Client: The target is a FliH/SctL family protein from Clostridioides: MKNQANLILLQANEKMTEYIKEKNKEIVRLAINMASSVLKKHFEDEESMSDLLKQIIQDYEGSSSFIVRCNSFYKDNIEKEFELFKEETSLKSSVFVIADDSIDKGNAIIQKENGRIIVGIDCAMEKLKEELLGE

The starting minibinder is: MDSLLLLVAALALVIAEFVLLAMRSDSETSDESYRRIARSIVRMLREMQGDDDDDDDEEEVEELARLLRRAFRN

This is the structural model for those sequences.
């Protein structure tokens, strides 16, 4: 009788754990979607993209030039900010911006000598959904 | 309903802040930072469920931290 009661309790615990785990995925999915909206609002600021790009490009100081493809919304700000950034930090790399309105705000593609970097909201959210939700 | 919405919103803000930090630089995001963020997420999810069991938090935190690190530090 004791072994049967223990088995019933173990089976009930497994069912409860699966229900809680499934509830967590629904909550996480809602939170990820809401986080995407928060990030889109952050990137409505023209300076948000140039601030992000400064951080990324500093990690690749050995490269000679970068071509950034992003929404036209950011182009003038990026060009202005990187002229100032080069002067302030002695950055030797050149940054060229190509406006591409097929790329939504908050996203960019950075072309460098040995490859490219896809950065932004959509890539980040896809990675989170894949790793946290198995999607 | 309002308390669930507030908790989801808080979780969304933690996730958004983490993503902004992770997008900026790999070299500035330490393993401890991933662990701290993972711990915050795990605790928020347990609070939403009304679960006050302290056992095995560290195992879930380490797994979540590893998943977050893999997503952003290739």
């Amino acid at each position: 009788m004791k072994n049967q009661a223990n088995l019933i309790l173990l089976q009930a615990n497994e069912k409860m754990t699966e229900y809680i785990k499934e509830k967590n995925k629904e909550i996480v999915r809602l939170a990820i979607n809401m986080a995407s909206s928060v990030l889109k609002k952050h990137f409505e600021d023209e300076e948000s993209m140039s601030d992000l790009l400064k951080q990324i490009i500093q990690d690749y100081e050995g490269s000679s030039s970068f071509i950034v493809r992003c929404n036209s919304f950011y182009k003038d700000n990026i060009e202005k900010e990187f002229e100032l950034f080069k002067e302030e930090t002695s950055l030797k790399s050149s940054v060229f911006v190509i406006a591409d309105d097929s790329i939504d705000k908050g996203n960019a593609i950075i072309q460098k000598e040995n490859g490219r970097i896809i950065v932004g909201i959509d890539c980040a959210m896809e990675k989170l959904k894949e790793e946290l939700l198995g999607e | 309903m309002d308390s669930l919405l507030l908790l989801v919103a808080a979780l969304a803000l933690v996730i958004a802040e983490f993503v902004l930090l992770a997008m900026r630089s790999d070299s500035e995001t330490s393993d401890e930072s991933y662990r701290r963020i993972a711990r915050s997420i795990v605790r928020m999810l347990r609070e939403m469920q009304g679960d006050d069991d302290d056992d095995d938090d560290e195992e879930e935190v380490e797994e979540l931290a590893r998943l977050l690190r893999r997503a952003f530090r290739n």

Consultant: Every structure and every effect on binding discussed here is a computed prediction, not a measurement.

Client: What does the binder edit A16V do?

Consultant: It is predicted to weaken binding, so the starting sequence remains the working design. A16, on the binder's first helix, nestles against the target's A35, V38 and L39. With valine, the binder has no reliable placement. The space is probably tight for a branched side chain, and valine also favors helices less than alanine does.

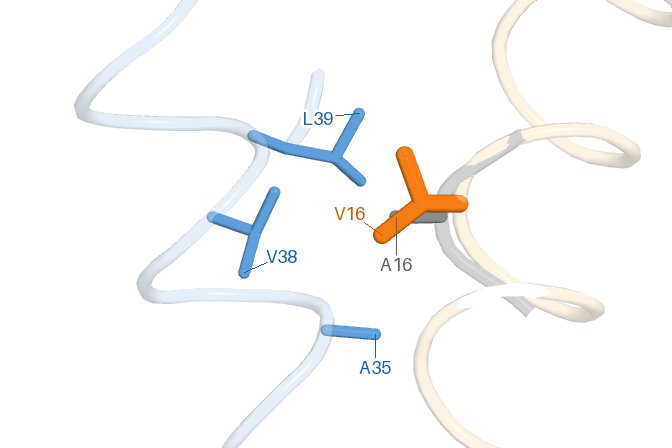
A16V beside target A35, V38 and L39, with the old side chain gray, the new one orange and target residues blue. In every panel, a dashed line is a polar contact in that particular model; the description keeps to bonds found in a majority of the models.

Client: How about L20H/R24V?

Consultant: Predicted binding is far weaker, and both edits are dropped. Further along the first helix, L20 lies against target L39, H42 and F43, while R24 meets target Q55. The mutant cannot be positioned with confidence. Polar histidine may suit that largely oily patch poorly, and valine lacks arginine's reach, but their effects cannot be separated.

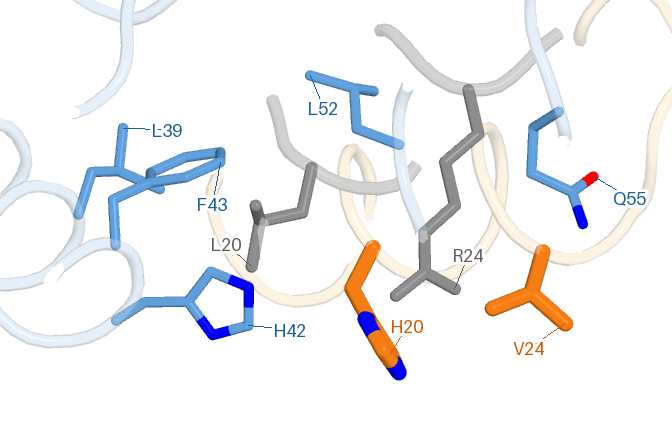
L20H/R24V overlaid on the earlier design's pose, with target L39, H42, F43, L52 and Q55.

Client: What happens with L67K?

Consultant: This mutant is predicted to bind more tightly and becomes the working design. On the third helix, L67 only grazes target E131, whereas lysine rests against it. Binder R70 gains packing with E131 too, and binder A71 with target K127, although binder L45 loses target N24. A long, positive side chain plausibly suits the neighboring glutamate better than leucine does, though the lysine shows no salt bridge.

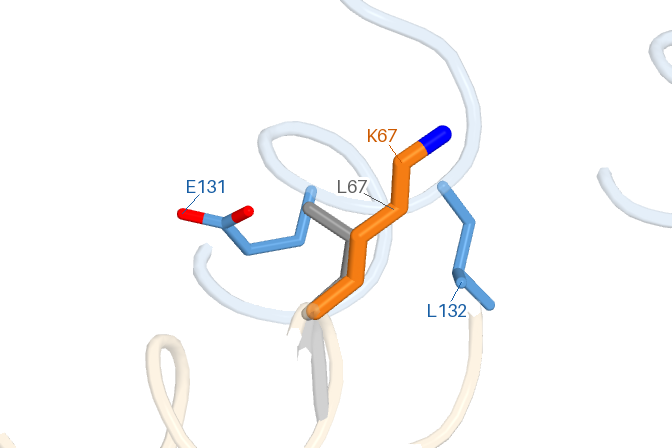
L67K with target E131 and L132.

Client: And M23E?

Consultant: It is predicted to bind far more weakly, so methionine stays. M23, on the first helix, reaches target F43 and G120, and the glutamate version finds no dependable binding arrangement. The likely cost is putting a charge against an aromatic, nonpolar surface.

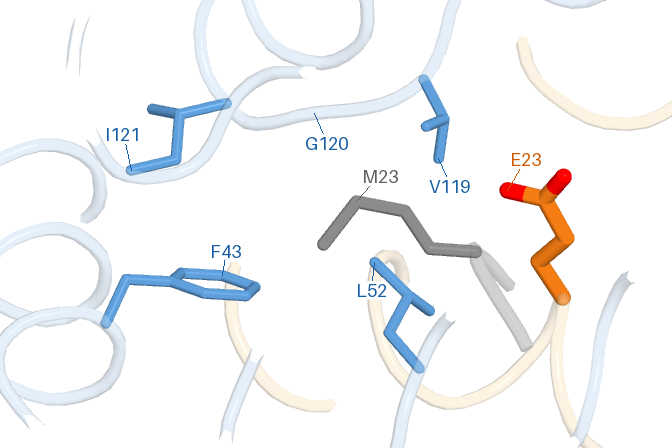
M23E overlaid on the earlier design's pose, with target F43, L52, V119, G120 and I121.

Client: What about M23V at the same position?

Consultant: Predicted binding is again far weaker, and the edit is discarded. This complex is also too uncertain to read contacts from. Since valine is nonpolar, charge cannot explain both results. Reaching target F43 and G120 seems to take methionine's length and flexibility as well as its oily character.

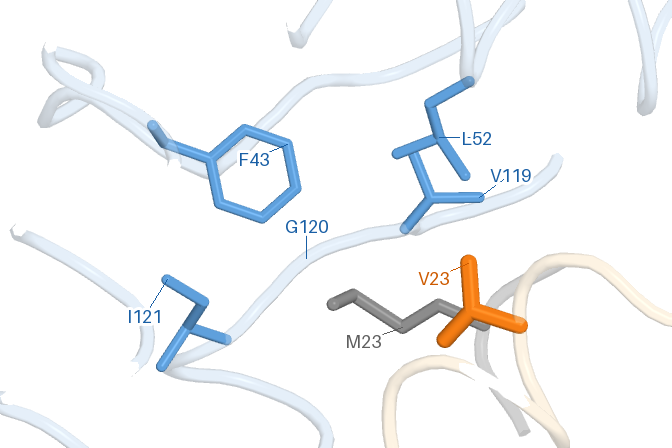
M23V among target F43, L52, V119, G120 and I121.

Client: How does R24L/L45D fare?

Consultant: The pair is predicted to weaken binding greatly and is not kept. In the working design, R24 touches target Q55, and L45, on the second helix, covers target I27 and V28. The mutant has no trustworthy placement. Aspartate beside those hydrophobic residues is a plausible cause, but losing the arginine may contribute too.

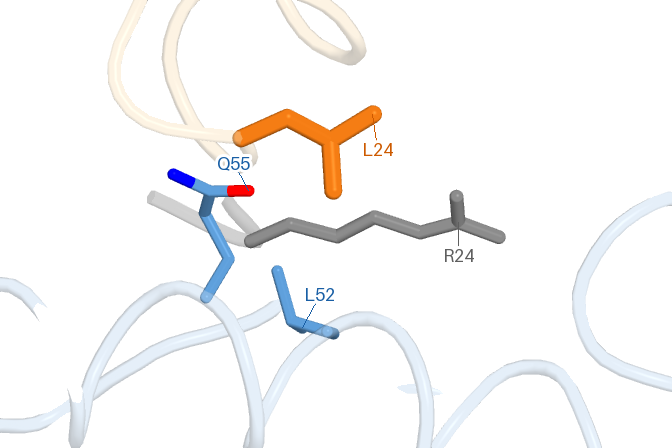
R24L near target L52 and Q55.

Client: What comes of L11I?

Consultant: Predicted binding is stronger, so L11I joins L67K in the working design. Either side chain at this first-helix position contacts target A31. The differences appear elsewhere: binder L4 and L7 now meet target I27, and binder L45 trades target V28 for N24. Isoleucine's different branching may let the start of the helix settle closer to the target.

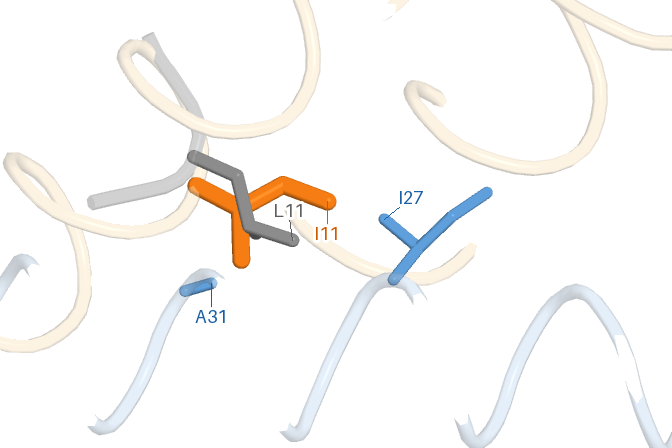
L11I with target I27 and A31.

Client: And the same substitution on the second helix, L45I?

Consultant: That mutant is predicted to bind more weakly, so leucine is retained. L45 sits against target N24 and I27, while isoleucine merely brushes target N24 and V28. Binder M23 gains target L52, but binder V8 loses target M34. Leucine carries its branch further from the backbone, which may be what fills this gap.

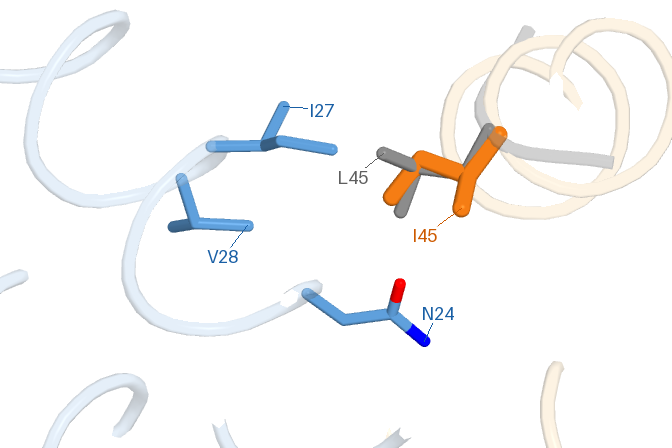
L45I beside target N24, I27 and V28.

Client: What does M48I do?

Consultant: Predicted binding is about the same, and the working design keeps methionine. M48, on the second helix, has no consistent partner at this stage, whereas isoleucine reaches target I27. Binder L45 also gains target V28, but binder L4 and L7 lose I27, and binder V8 loses target M34. Gains on one helix may offset losses on the other.

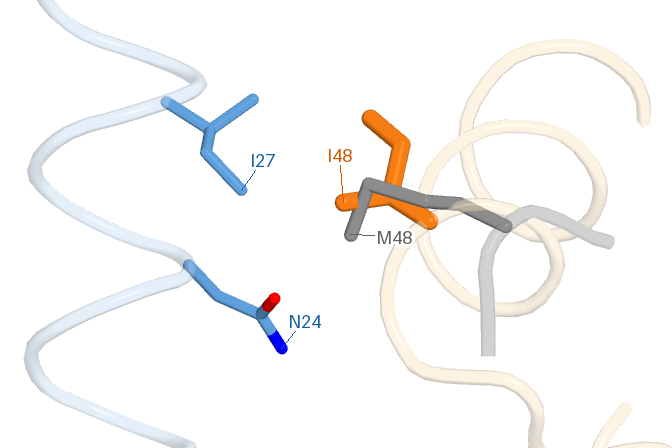
M48I with target N24 and I27.

Client: How about L7I?

Consultant: It leaves predicted binding essentially unchanged and is not adopted. L7, early in the first helix, leans on target I27. Isoleucine does not hold that contact, and binder V8 parts from target M34. This suggests that neither contact contributes much by itself.

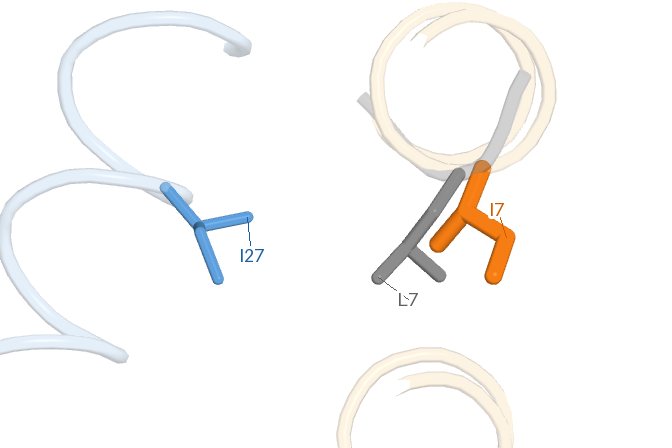
L7I near target I27.

Client: What is the result for A16T/L45I?

Consultant: Predicted binding is far weaker, and neither edit is kept. Threonine still meets target V38 and L39 but loses A35, and isoleucine again only skims target N24 and V28. Binder V8 and L13 also lose target M34 and V38, respectively. L45I alone is less damaging in the same working design, so threonine probably adds to the harm, perhaps by crowding the site with a branched, polar group.

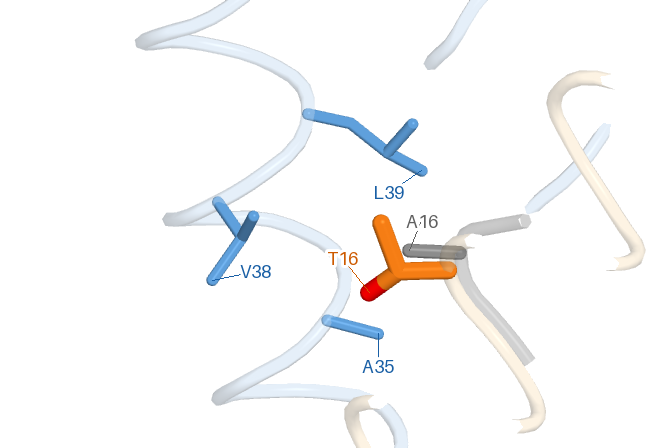
A16T with target A35, V38 and L39.

Client: And L20M/N74Y?

Consultant: This mutant is predicted to bind more weakly and is set aside. Methionine preserves leucine's contacts with target L39 and F43, but not H42. Nearby, binder L13 loses target V38, and binder A16 loses target A35 and V38. Position 74, at the binder's tail, makes no lasting contact as either residue. That points toward a poorer fit at position 20, though the edit is not isolated.

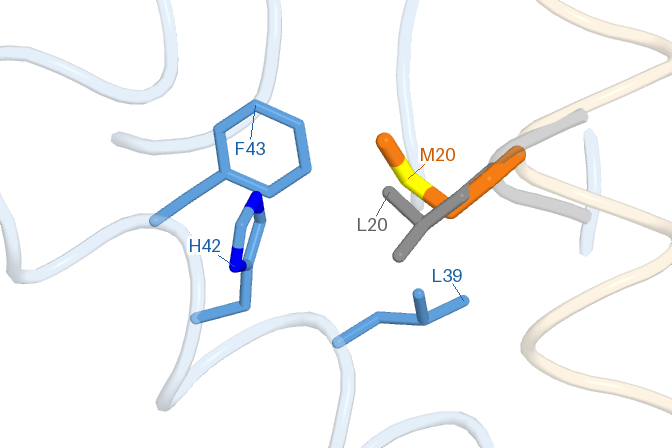
L20M beside target L39, H42 and F43.

Client: What about L7Q/R70K?

Consultant: It is predicted to bind about as tightly as the working design, which stays as it is. Glutamine gives up target I27, as does binder L4. On the third helix, lysine still lies against target E131 but lacks arginine's salt bridge. Unless the edits offset each other, neither that bridge nor the packing at the start of the first helix appears essential.

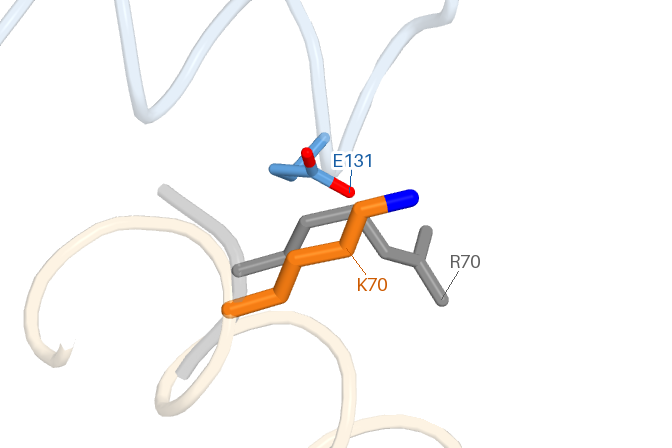
R70K with target E131.

Client: How does L45N/N74E turn out?

Consultant: Predicted binding is much weaker, so both edits are left behind. No convincing bound arrangement emerges. L45 normally contacts target N24 and I27, while binder N74 has no regular partner. Replacing leucine with a polar residue is the likelier cause and fits the other results at position 45, but the added charge on the tail cannot be ruled out.

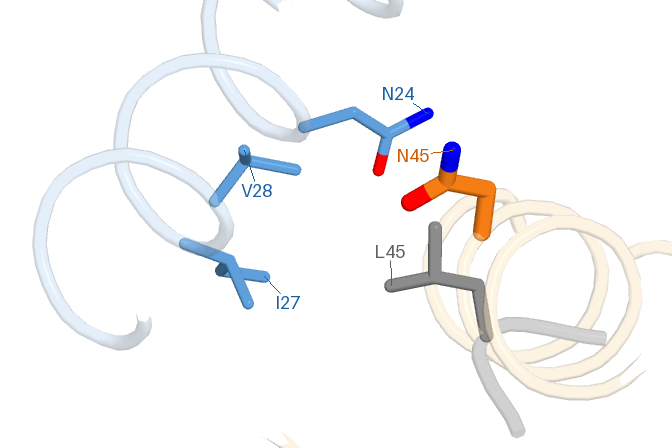
L45N near target N24, I27 and V28.

Client: What does A16Q do?

Consultant: It is predicted to weaken binding sharply, and alanine stays. Where alanine fits against target A35, V38 and L39, glutamine leaves the binder's position unresolved. Valine, threonine and glutamine differ in polarity and branching, but all are larger than alanine, so limited room is the simplest shared explanation.

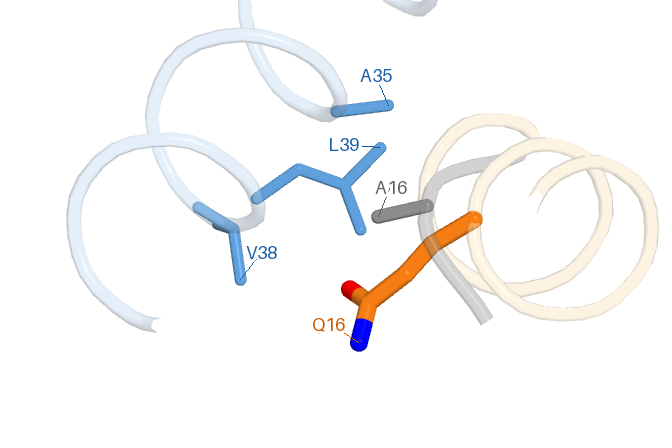
A16Q among target A35, V38 and L39.

Client: What happens with I15L/S33D?

Consultant: The pair is predicted to strengthen binding, and both edits enter the working design. On the first helix, I15 contacts target A31 and A35, while leucine contacts A31 and I32. Binder A16 loses target A35, and binder V19 loses target M125. Position 33, on the second helix, has no stable target contact before or after. Leucine may benefit from the larger nonpolar surface of I32, or aspartate may help the binder's own fold, but the contacts do not settle which matters.

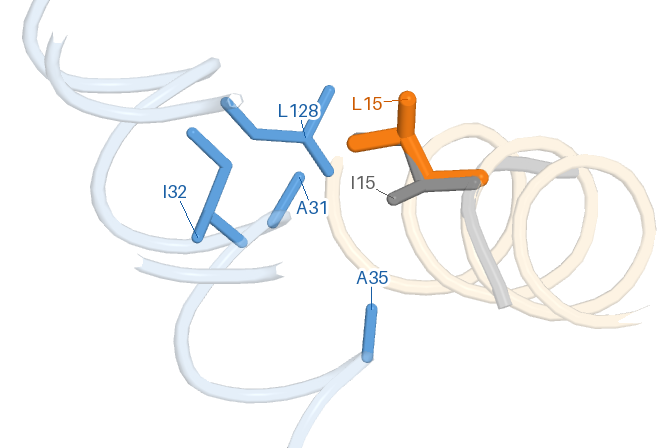
I15L with target A31, I32, A35 and L128.

Client: And L13G/A22M?

Consultant: Predicted binding is weaker, so neither first-helix edit is carried forward. Glycine removes the side chain that rests on target V38, and position 22 engages the target with neither alanine nor methionine. Binder A16 regains target A35, while binder R24 loses target L52. Lost packing and glycine's tendency to loosen helices could explain this, although A22M may share the blame.

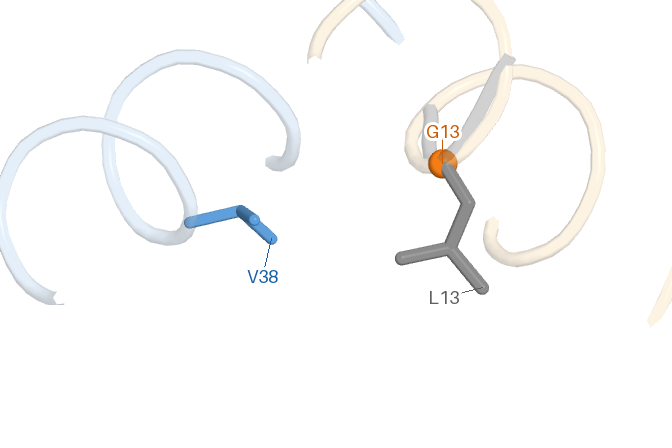
L13G beside target V38.

Client: Which design is best overall?

Consultant: The one carrying L11I/I15L/S33D/L67K. It is predicted to bind far more tightly than the start, with a confidently modelled interface. Its sequence is: MDSLLLLVAAIALVLAEFVLLAMRSDSETSDEDYRRIARSIVRMLREMQGDDDDDDDEEEVEELARKLRRAFRN

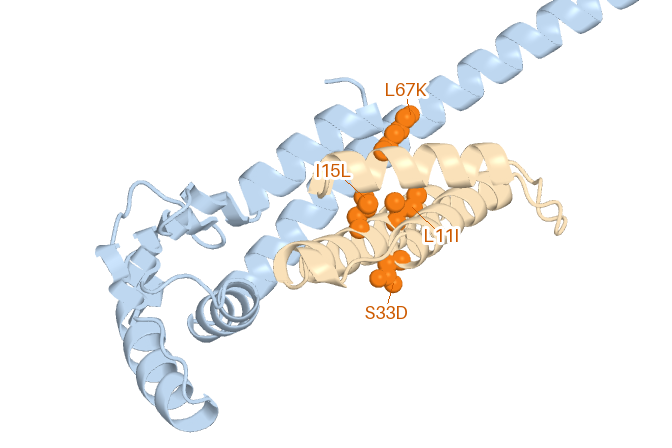
The whole final complex, with the target pale blue, the binder pale orange and the side chains of L11I/I15L/S33D/L67K as orange spheres.

Client: So what does this target want from a binder?

Consultant: The predictions favor a nonpolar face on the binder's first helix, running along the target from I27 to F43. Binder V8, I11, A12 and L15 gather around target A31, and binder L13, A16 and V19 cover target V38 and L39. Shape matters along this face: isoleucine is preferred to leucine at 11, small alanine at 16 and long, flexible methionine at 23. Leucine at 13, 15 and 20 is supported only by paired edits, as are D33 and R24, the latter hydrogen bonding to target Q55 in the final design.

The other helices add support. On the second, the predictions favor leucine at 45 against target N24 and I27, near the unedited binder Q49, which hydrogen bonds to N24. On the third, they favor lysine at 67 beside target E131 and appear to accept arginine or lysine at 70. Binder A71 and F72 pack nearby, though no mutant probes them. Binder positions 7 and 48 tolerate the substitutions tried.

For strong predicted binding, avoid enlarging the binder's position 16, putting a short or charged side chain at 23, or replacing leucine at 45, even with isoleucine. The paired edits also caution against polar residues at 20 and 45, methionine at 20 and glycine at 13.